Q: The target is Peptidase M19 from a Marinimicrobia bacterium, possibly one domain of it. The binder is an 83-residue minibinder built from helices. How does the starting design sit on the target?
Target sequence: MAITHSGCKSVYNHPRSKRDEELKMMAERGGVIGIYMMPFLNAKGQPTSDHLLAHIEHAINVCGEDHVGIGSDLSISPHIVTDEYVENQKKFAKIREAAGIAAPREDELLFVKDMNSPLRMEMIADKLQKAGHSLDRIEKILGGNWMRLFKDIW
Starting binder sequence: SSWPEHRERILMYQAVIELVAIALAAGDSDEAMRFYIQRADRLSHRELLEILRVIRSAVRRGLSPEEIHRAVRAKIEEVLRRQ

Here is the predicted structure of the unmutated complex.
Amino acid sequence: MAITHSGCKSVYNHPRSKRDEELKMMAERGGVIGIYMMPFLNAKGQPTSDHLLAHIEHAINVCGEDHVGIGSDLSISPHIVTDEYVENQKKFAKIREAAGIAAPREDELLFVKDMNSPLRMEMIADKLQKAGHSLDRIEKILGGNWMRLFKDIW
Amino acid sequence: SSWPEHRERILMYQAVIELVAIALAAGDSDEAMRFYIQRADRLSHRELLEILRVIRSAVRRGLSPEEIHRAVRAKIEEVLRRQ
């Protein structure tokens, strides 16, 4: 079924993000939207955990808590921003631009500014809890929904 | 349910998700995926944390996805034999 790594166009209109109608269709098919931790969540500068939270909350409102997860930046390793790192991101973006598959801001830092930590998932959990989300919902968002989907596939 | 219990389950889910990510990167994703998903439920929380430490160490050392998959597979088999 549909596994997607995206954001919500209703929160910020980026070409990689999905419209509410697309999110609802994915949810009806039993899928999970993984909210990506990318500069595609906001208009300017590196996204923060507030931008991430806004996309998560919107996705819950549209899809329900059983269909929302955290996207492809699931690595526990922090990003170490060196000159090489920055140059490699620019090279990656240029390759994709030449291939006609680039999106705006792919040459920027591809992580959420205040979540660059090996404790990233715990920090997201704390933010969600402080925003009033139940612990059962938080568990679903941070892994339970992915586990449901994976066990259904494999 | 208390926050410490939820946090432990979240960490357990993250360990499994990292195993899935390694399987997808290793090339023979269906075999690797079935290996990890089918065995995750047979590992205790403490054993899953052992596996996560192997993954994290291998990533820090710059091992390829195939090398990580082999190391993690070997570790899971070792842990299951001790049971």
């Amino acid at each position: 079924m549909a596994i997607t790594h995206s954001g919500c166009k209703s929160v910020y209109n980026h070409p990689r993000s999905k419209r509410d109608e697309e999110l609802k269709m994915m949810a009806e098919r039993g899928g999970v939207i993984g909210i990506y931790m990318m500069p595609f969540l906001n208009a300017k500068g590196q996204p923060t955990s507030d931008h991430l939270l806004a996309h998560i909350e919107h996705a819950i409102n549209v899809c329900g808590e059983d269909h929302v997860g955290i996207g492809s930046d699931l690595s526990i390793s922090p990003h170490i921003v060196t000159d090489e790192y920055v140059e490699n991101q620019k090279k990656f973006a240029k390759i994709r631009e030449a291939a006609g598959i680039a999106a705006p801001r792919e040459d920027e830092l591809l992580f959420v500014k205040d979540m660059n930590s090996p404790l990233r998932m715990e920090m997201i959990a704390d933010k969600l809890q402080k925003a009033g989300h139940s612990l059962d919902r938080i568990e679903k968002i941070l892994g339970g929904n992915w586990m449901r989907l994976f066990k259904d596939i494999w | 349910s208390s926050w410490p219990e939820h946090r432990e389950r979240i960490l357990m889910y993250q360990a499994v998700i990292e195993l899935v990510a390694i399987a997808l990167a290793a090339g023979d994703s269906d075999e690797a995926m079935r290996f990890y998903i089918q065995r995750a439920d047979r590992l205790s929380h403490r054993e899953l944390l052992e596996i996560l430490r192997v993954i994290r160490s291998a990533v820090r050392r710059g091992l390829s996805p195939e090398e990580i998959h082999r190391a993690v597979r070997a570790k899971i088999e070792e842990v299951l034999r001790r049971q």

A: Nowhere definite. The model finds no placement it can trust, so no binder residue can be credited with a contact. Structures and binding verdicts here are all computed; none is measured. The starting design is the first reference, and edits are carried forward only when a variant is predicted to do better.

Q: Consider I10A, L11F and I37M together. Ile10 and Leu11 are in the binder's helix 1, Ile37 in helix 2, and none has a dependable contact. Do they raise, lower or preserve predicted binding?

A: They lower it. The variant has no trustworthy pose either, so contacts cannot explain the drop. I10A strips away hydrophobic bulk, which may contribute, but the three edits cannot be separated. The starting design remains the reference.

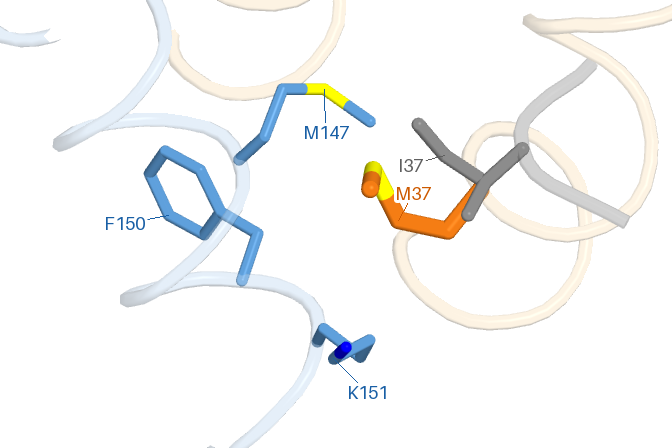
Close-up of I37M, with the old side chain gray, the new one orange and target residues Met147, Phe150 and Lys151 blue. Throughout, dashed lines are the polar contacts of just the one model drawn; a bond that most other predictions lack is treated as absent in the text.

Q: Describe the change in predicted affinity from Y13Q with D41W. Tyr13 is in helix 1 and Asp41 in helix 2, again with no reliable contacts.

A: Predicted affinity falls. No dependable contacts appear. Y13Q gives up an aromatic ring and D41W gives up a negative charge; either loss could matter, and nothing here tells them apart. The reference is unchanged.

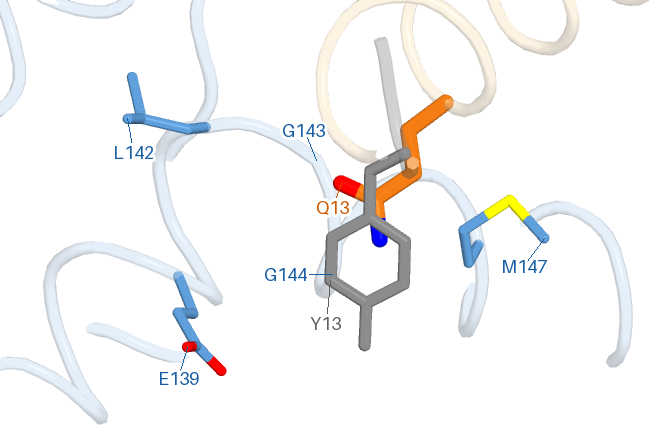
Close-up of Y13Q near target residues Glu139, Leu142, Gly143, Gly144 and Met147.

Q: Is the variant with I10T and E18P predicted to bind less well than the reference? Both positions are in helix 1, and neither old side chain has a settled partner.

A: Yes, less well, by prediction. The pose stays unresolved. Proline fits poorly inside a helix, so E18P may disturb helix 1, though I10T also swaps a hydrophobic side chain for a more polar one. The starting design still stands.

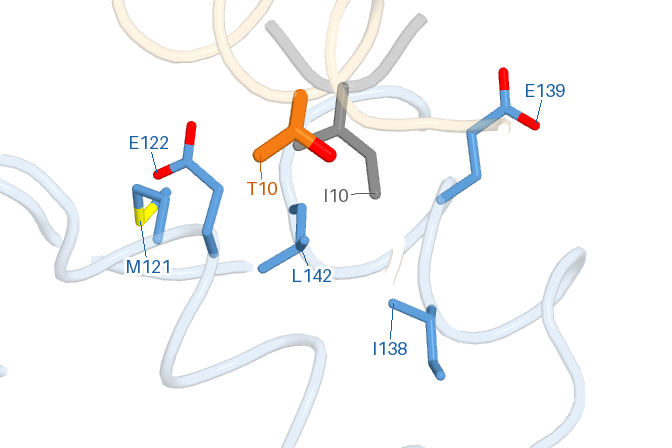
Close-up of I10T with target residues Met121, Glu122, Ile138, Glu139 and Leu142.

Q: Consider W3V, Y13S and I17D, all in helix 1, where the old residues have no assignable contacts. Do they raise, lower or preserve predicted binding?

A: They lower it. Again no contacts can be read. Two aromatic rings disappear and a charge replaces a hydrophobic side chain, so the likely cost is lost hydrophobic surface, without saying which edit matters most. None is kept.

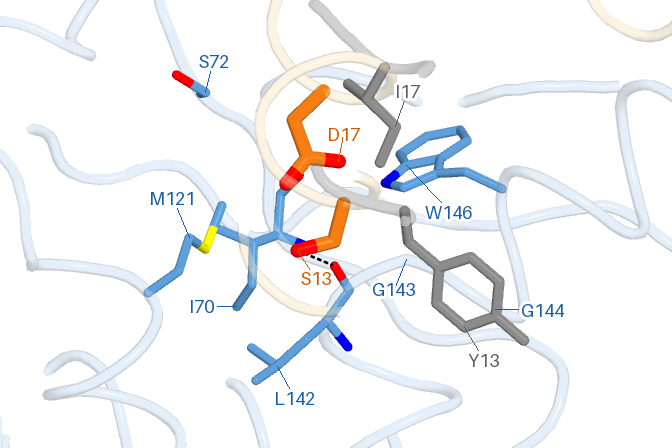
Close-up of Y13S and I17D with target residues Ile70, Ser72, Met121, Leu142, Gly143, Gly144 and Trp146.

Q: Describe the change in predicted affinity from S1T, I10E and R34K. Ser1 is in the loop at the start of the chain, Ile10 in helix 1 and Arg34 in helix 2; their contacts are unknown.

A: Predicted affinity falls, and the variant still lacks a clear pose. S1T and R34K are mild exchanges, whereas I10E puts a negative charge where a hydrophobic side chain was. That makes I10E the likelier culprit, though not a proven one. The reference holds.

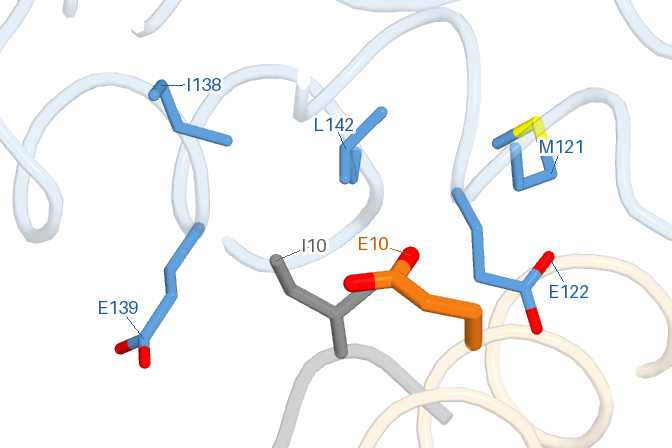
Close-up of I10E with target residues Met121, Glu122, Ile138, Glu139 and Leu142.

Q: Is the variant with L11K and M33W predicted to bind less well than the reference? Leu11 is in helix 1 and Met33 in helix 2, neither with a contact to rely on.

A: Yes, its predicted binding is weaker. No new contact can be trusted. L11K trades a hydrophobic side chain for a charged one and M33W adds bulk; either might hurt. The starting design carries on.

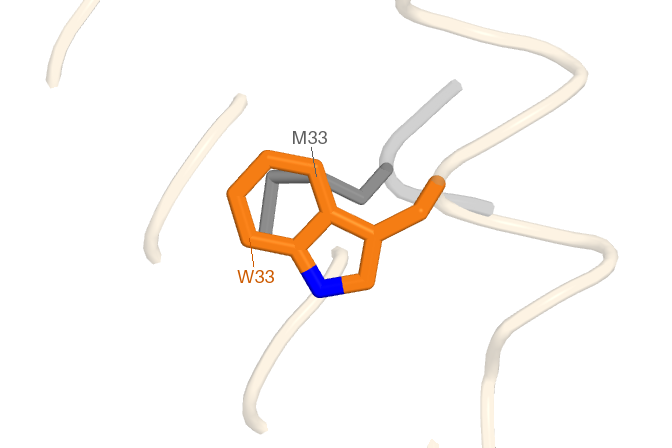
Close-up of M33W, with the old binder laid onto the new pose and no target residue close enough to be drawn.

Q: Consider Y13P and M33Y, in helix 1 and helix 2, with the old contacts still undefined. Do they raise, lower or preserve predicted binding?

A: They lower it. The pose is no clearer. Y13P removes the ring and places a helix-disrupting proline in helix 1, a reasonable suspect, but M33Y changed alongside it. Neither edit is carried forward.

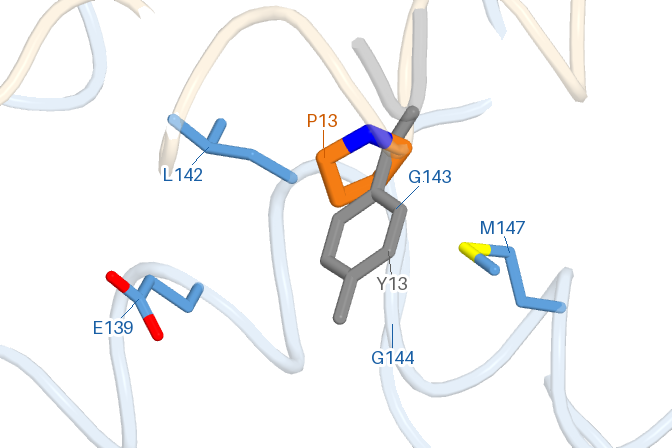
Close-up of Y13P with target residues Glu139, Leu142, Gly143, Gly144 and Met147.

Q: Describe the change in predicted affinity from Q14F, E18I and V59S. Gln14 and Glu18 are in helix 1, Val59 is in helix 3, and none has an established contact.

A: Predicted affinity holds steady. With no confident pose before or after, the contacts offer no explanation. Two polar side chains become hydrophobic and one hydrophobic becomes polar, with no net effect. The reference stays as it is.

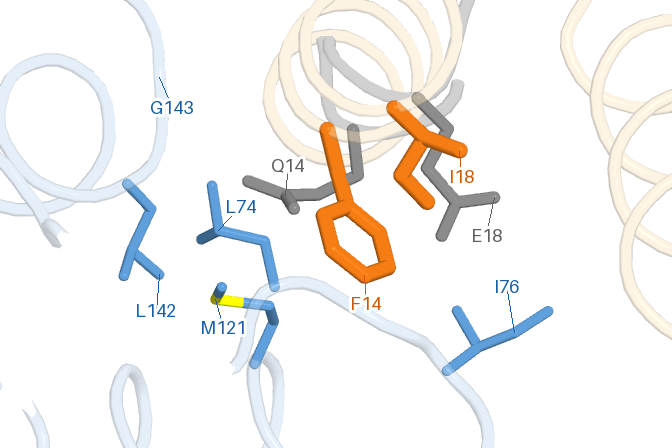
Close-up of Q14F and E18I with target residues Leu74, Ile76, Met121, Leu142 and Gly143.

Q: Is the variant with R7K, I17L and D30M predicted to bind less well than the reference? Arg7 and Ile17 are in helix 1 and Asp30 in helix 2, their partners unresolved.

A: No, about as well, by prediction. R7K keeps the positive charge and I17L keeps the hydrophobic character, which may be why little changes; D30M is a bigger switch whose effect cannot be isolated. The starting design remains the reference.

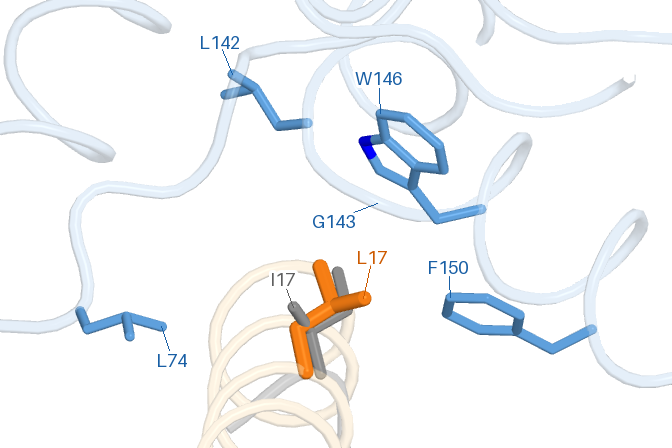
Close-up of I17L with target residues Leu74, Leu142, Gly143, Trp146 and Phe150.

Q: Consider R9Y, Y13D and E18Q, all in helix 1 and all without dependable contacts beforehand. Do they raise, lower or preserve predicted binding?

A: They lower it. No reliable contacts emerge. The set removes a positive charge at 9 and puts a negative one in place of the ring at 13, and either could be costly. The starting design is still the one to beat.

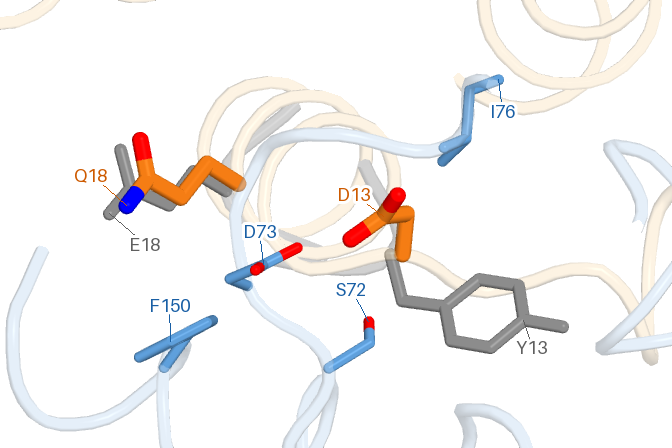
Close-up of Y13D and E18Q, with the old binder laid onto the new pose beside target residues Ser72, Asp73, Ile76 and Phe150.

Q: Describe the change in predicted affinity from I17L with S57E. Ile17 is in helix 1, Ser57 in helix 3, and the old contacts are unknown.

A: Predicted affinity rises by a large margin, and this variant becomes the reference. Leu17 now nestles against the target's Trp146 and Phe150, a good match for a hydrophobic side chain. Glu57 has no steady target contact. I17L brought no gain in its earlier combination, so it cannot simply take the credit; the cause of the jump stays open.

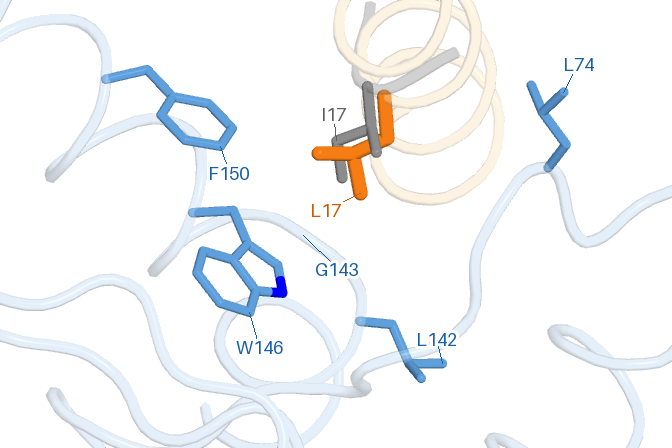
Close-up of I17L with target residues Leu74, Leu142, Gly143, Trp146 and Phe150.

Q: The reference now has a pose. In it, Arg9 of helix 1 packs against the target's Glu139 and forms a salt bridge with it, Glu18 lies against Ile76, and Arg56 of helix 3 only grazes Ile76. Is the variant with R9M, E18K and R56E predicted to bind less well?

A: Yes, less well, by prediction. Met9 still lies against Glu139 but cannot form the salt bridge, a likely part of the loss. Lys18 merely grazes Leu74, and Glu56 touches Ile76 as lightly as before. Elsewhere, Ile10 gains Met121 and Glu122, and Tyr13 trades Glu139 for Leu142, while Gln38 loses its hydrogen bond to the backbone of Trp154. The reference keeps Arg9, Glu18 and Arg56.

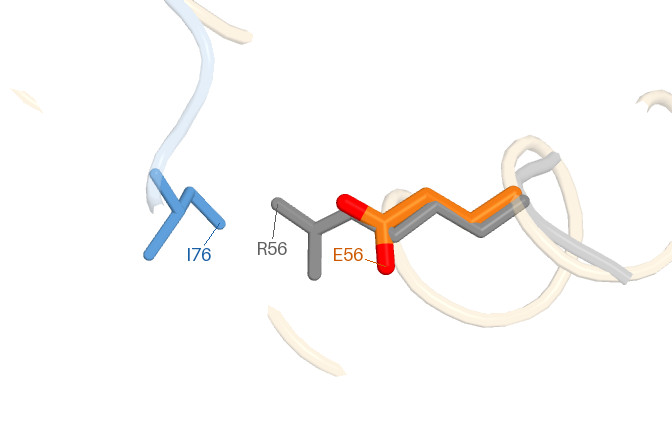
Close-up of R56E, with the old binder laid onto the new pose beside target residue Ile76.

Q: Consider L17A and E18R in helix 1. Leu17 packs against the target's Trp146 and Phe150, and Glu18 against Ile76. Do they raise, lower or preserve predicted binding?

A: They lower it, and severely. The confident pose is lost, and both sets of contacts with it. Alanine is probably too small to fill Leu17's place beside two aromatic rings, though E18R may share the blame. Leu17 and Glu18 stay.

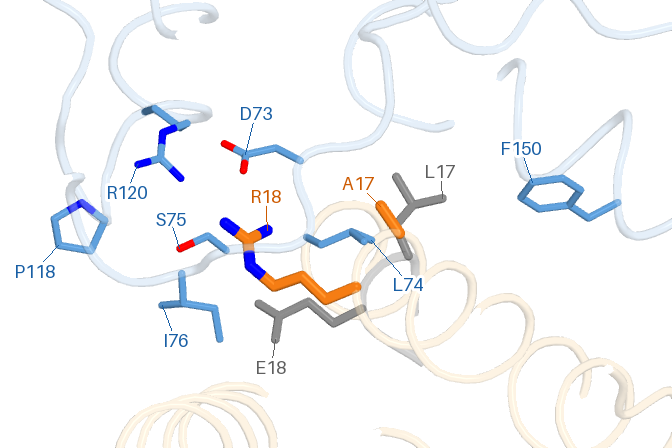
Close-up of L17A and E18R with target residues Asp73, Leu74, Ser75, Ile76, Pro118, Arg120 and Phe150.

Q: Describe the change in predicted affinity from R7G, L11I and D30N. In helix 1, Arg7 forms a salt bridge with the target's Glu122 and Leu11 just brushes that residue; in helix 2, Asp30 hydrogen-bonds to Trp154.

A: Predicted affinity falls a long way, and no confident pose survives. Glycine has no side chain to pair with Glu122, so R7G is a natural suspect. L11I is a gentle change, while D30N removes a charge; the three remain entangled. The reference is untouched.

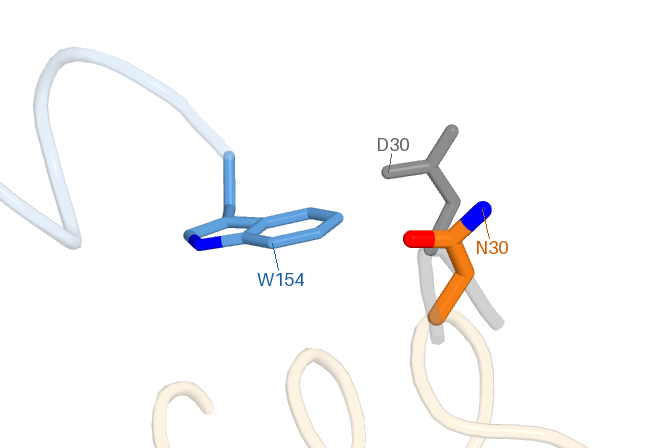
Close-up of D30N with target residue Trp154.

Q: Is the variant with S2L, W3F and R56L predicted to bind less well than the reference? Ser2, in the first loop, lightly touches the target's Leu135; Trp3 in helix 1 packs on Ala125 and Leu135; Arg56 in helix 3 grazes Ile76.

A: Yes, less well, by prediction. Phe3 keeps no steady contact, while Leu2 only skims Ala125 and Gln129. Leu56 does settle on Ile76, and Ile10 gains Met121, yet these do not compensate. Phenylalanine's smaller ring may not reach what tryptophan covers. Trp3 stays in the reference.

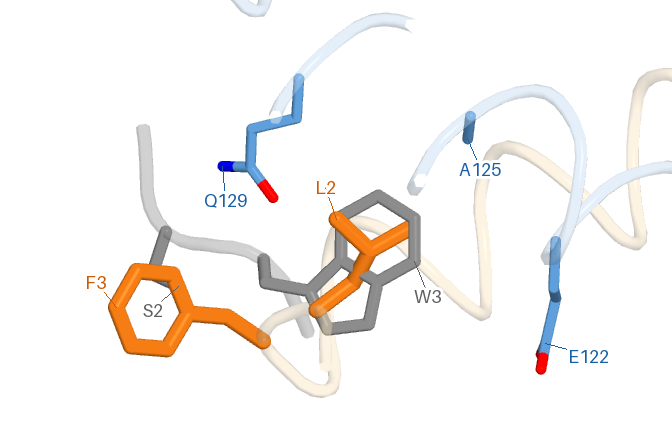
Close-up of S2L and W3F, with the old binder laid onto the new pose beside target residues Glu122, Ala125 and Gln129.

Q: Consider H6R, A15G and A71R. His6 in helix 1 packs on the target's Leu135 and Glu139 and hydrogen-bonds to Asp136; Ala15 in helix 1 and Ala71 in helix 4 have no steady contact. Do they raise, lower or preserve predicted binding?

A: They raise it, and all three are carried forward. Arg6 forms salt bridges with both Asp136 and Glu139 while still packing there, and a positive charge suits that acidic pair. Gly15 and Arg71 make no steady contact. Ile10 and Leu11 also gain Met121. H6R is the likeliest contributor, but it was not tested alone.

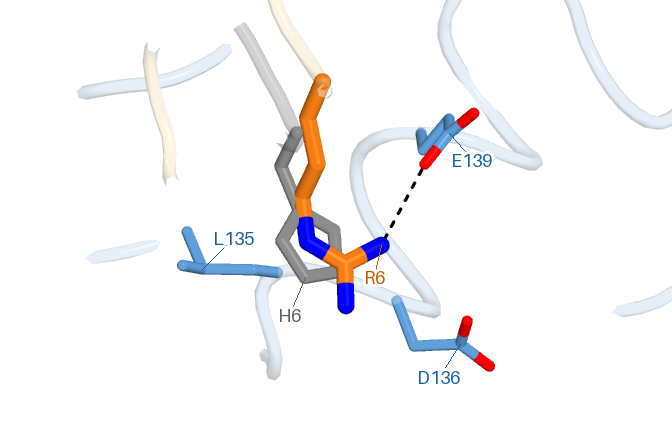
Close-up of H6R with target residues Leu135, Asp136 and Glu139.

Q: Which design is the overall best, then?

A: This last variant, predicted to bind far better than the starting design. It carries H6R, A15G, I17L, S57E and A71R.
Final binder sequence: SSWPERRERILMYQGVLELVAIALAAGDSDEAMRFYIQRADRLSHRELLEILRVIREAVRRGLSPEEIHRRVRAKIEEVLRRQ

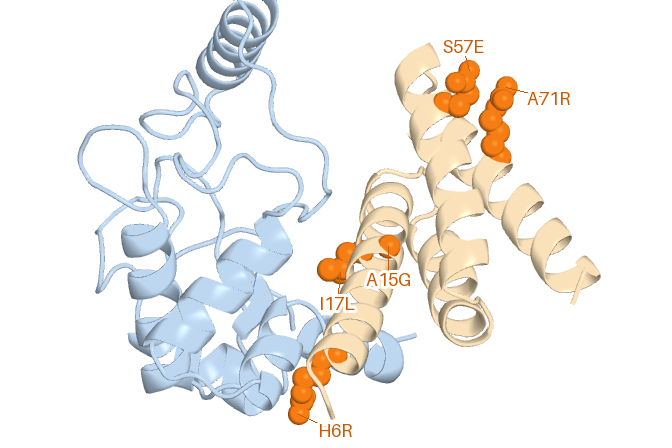
The whole final complex, with the target pale blue, the binder pale orange and the side chains that differ from the start shown as orange spheres.

Q: What does this target want from a binder?

A: The predictions favor a helix 1 that is positively charged at one end and hydrophobic further along. Arg6, Arg7 and Arg9 pair with the target's acidic Asp136, Glu139 and Glu122, so these positions call for positive charge. Trp3 covers Ala125 and Leu135; both smaller replacements came in losing sets. Ile10 and Leu11 meet Met121, and polar or shrunken side chains at 10 are best avoided. Tyr13 both packs and hydrogen-bonds at Glu139, and all four of its replacements accompanied a predicted loss.

Leu17 sits among Trp146, Met147 and Phe150, where bulk without charge looks right. From helix 2, Met33 and Ile37 add hydrophobic contact around Phe150 and Trp154, Asp30 and Gln38 hydrogen-bond to Trp154, and Asp41 pairs with Lys151. Tryptophan or tyrosine at 33 appeared only in variants predicted to be weaker. Every edit was tried in company, so these are preferences, not proofs, and the part played by S57E is unexplained.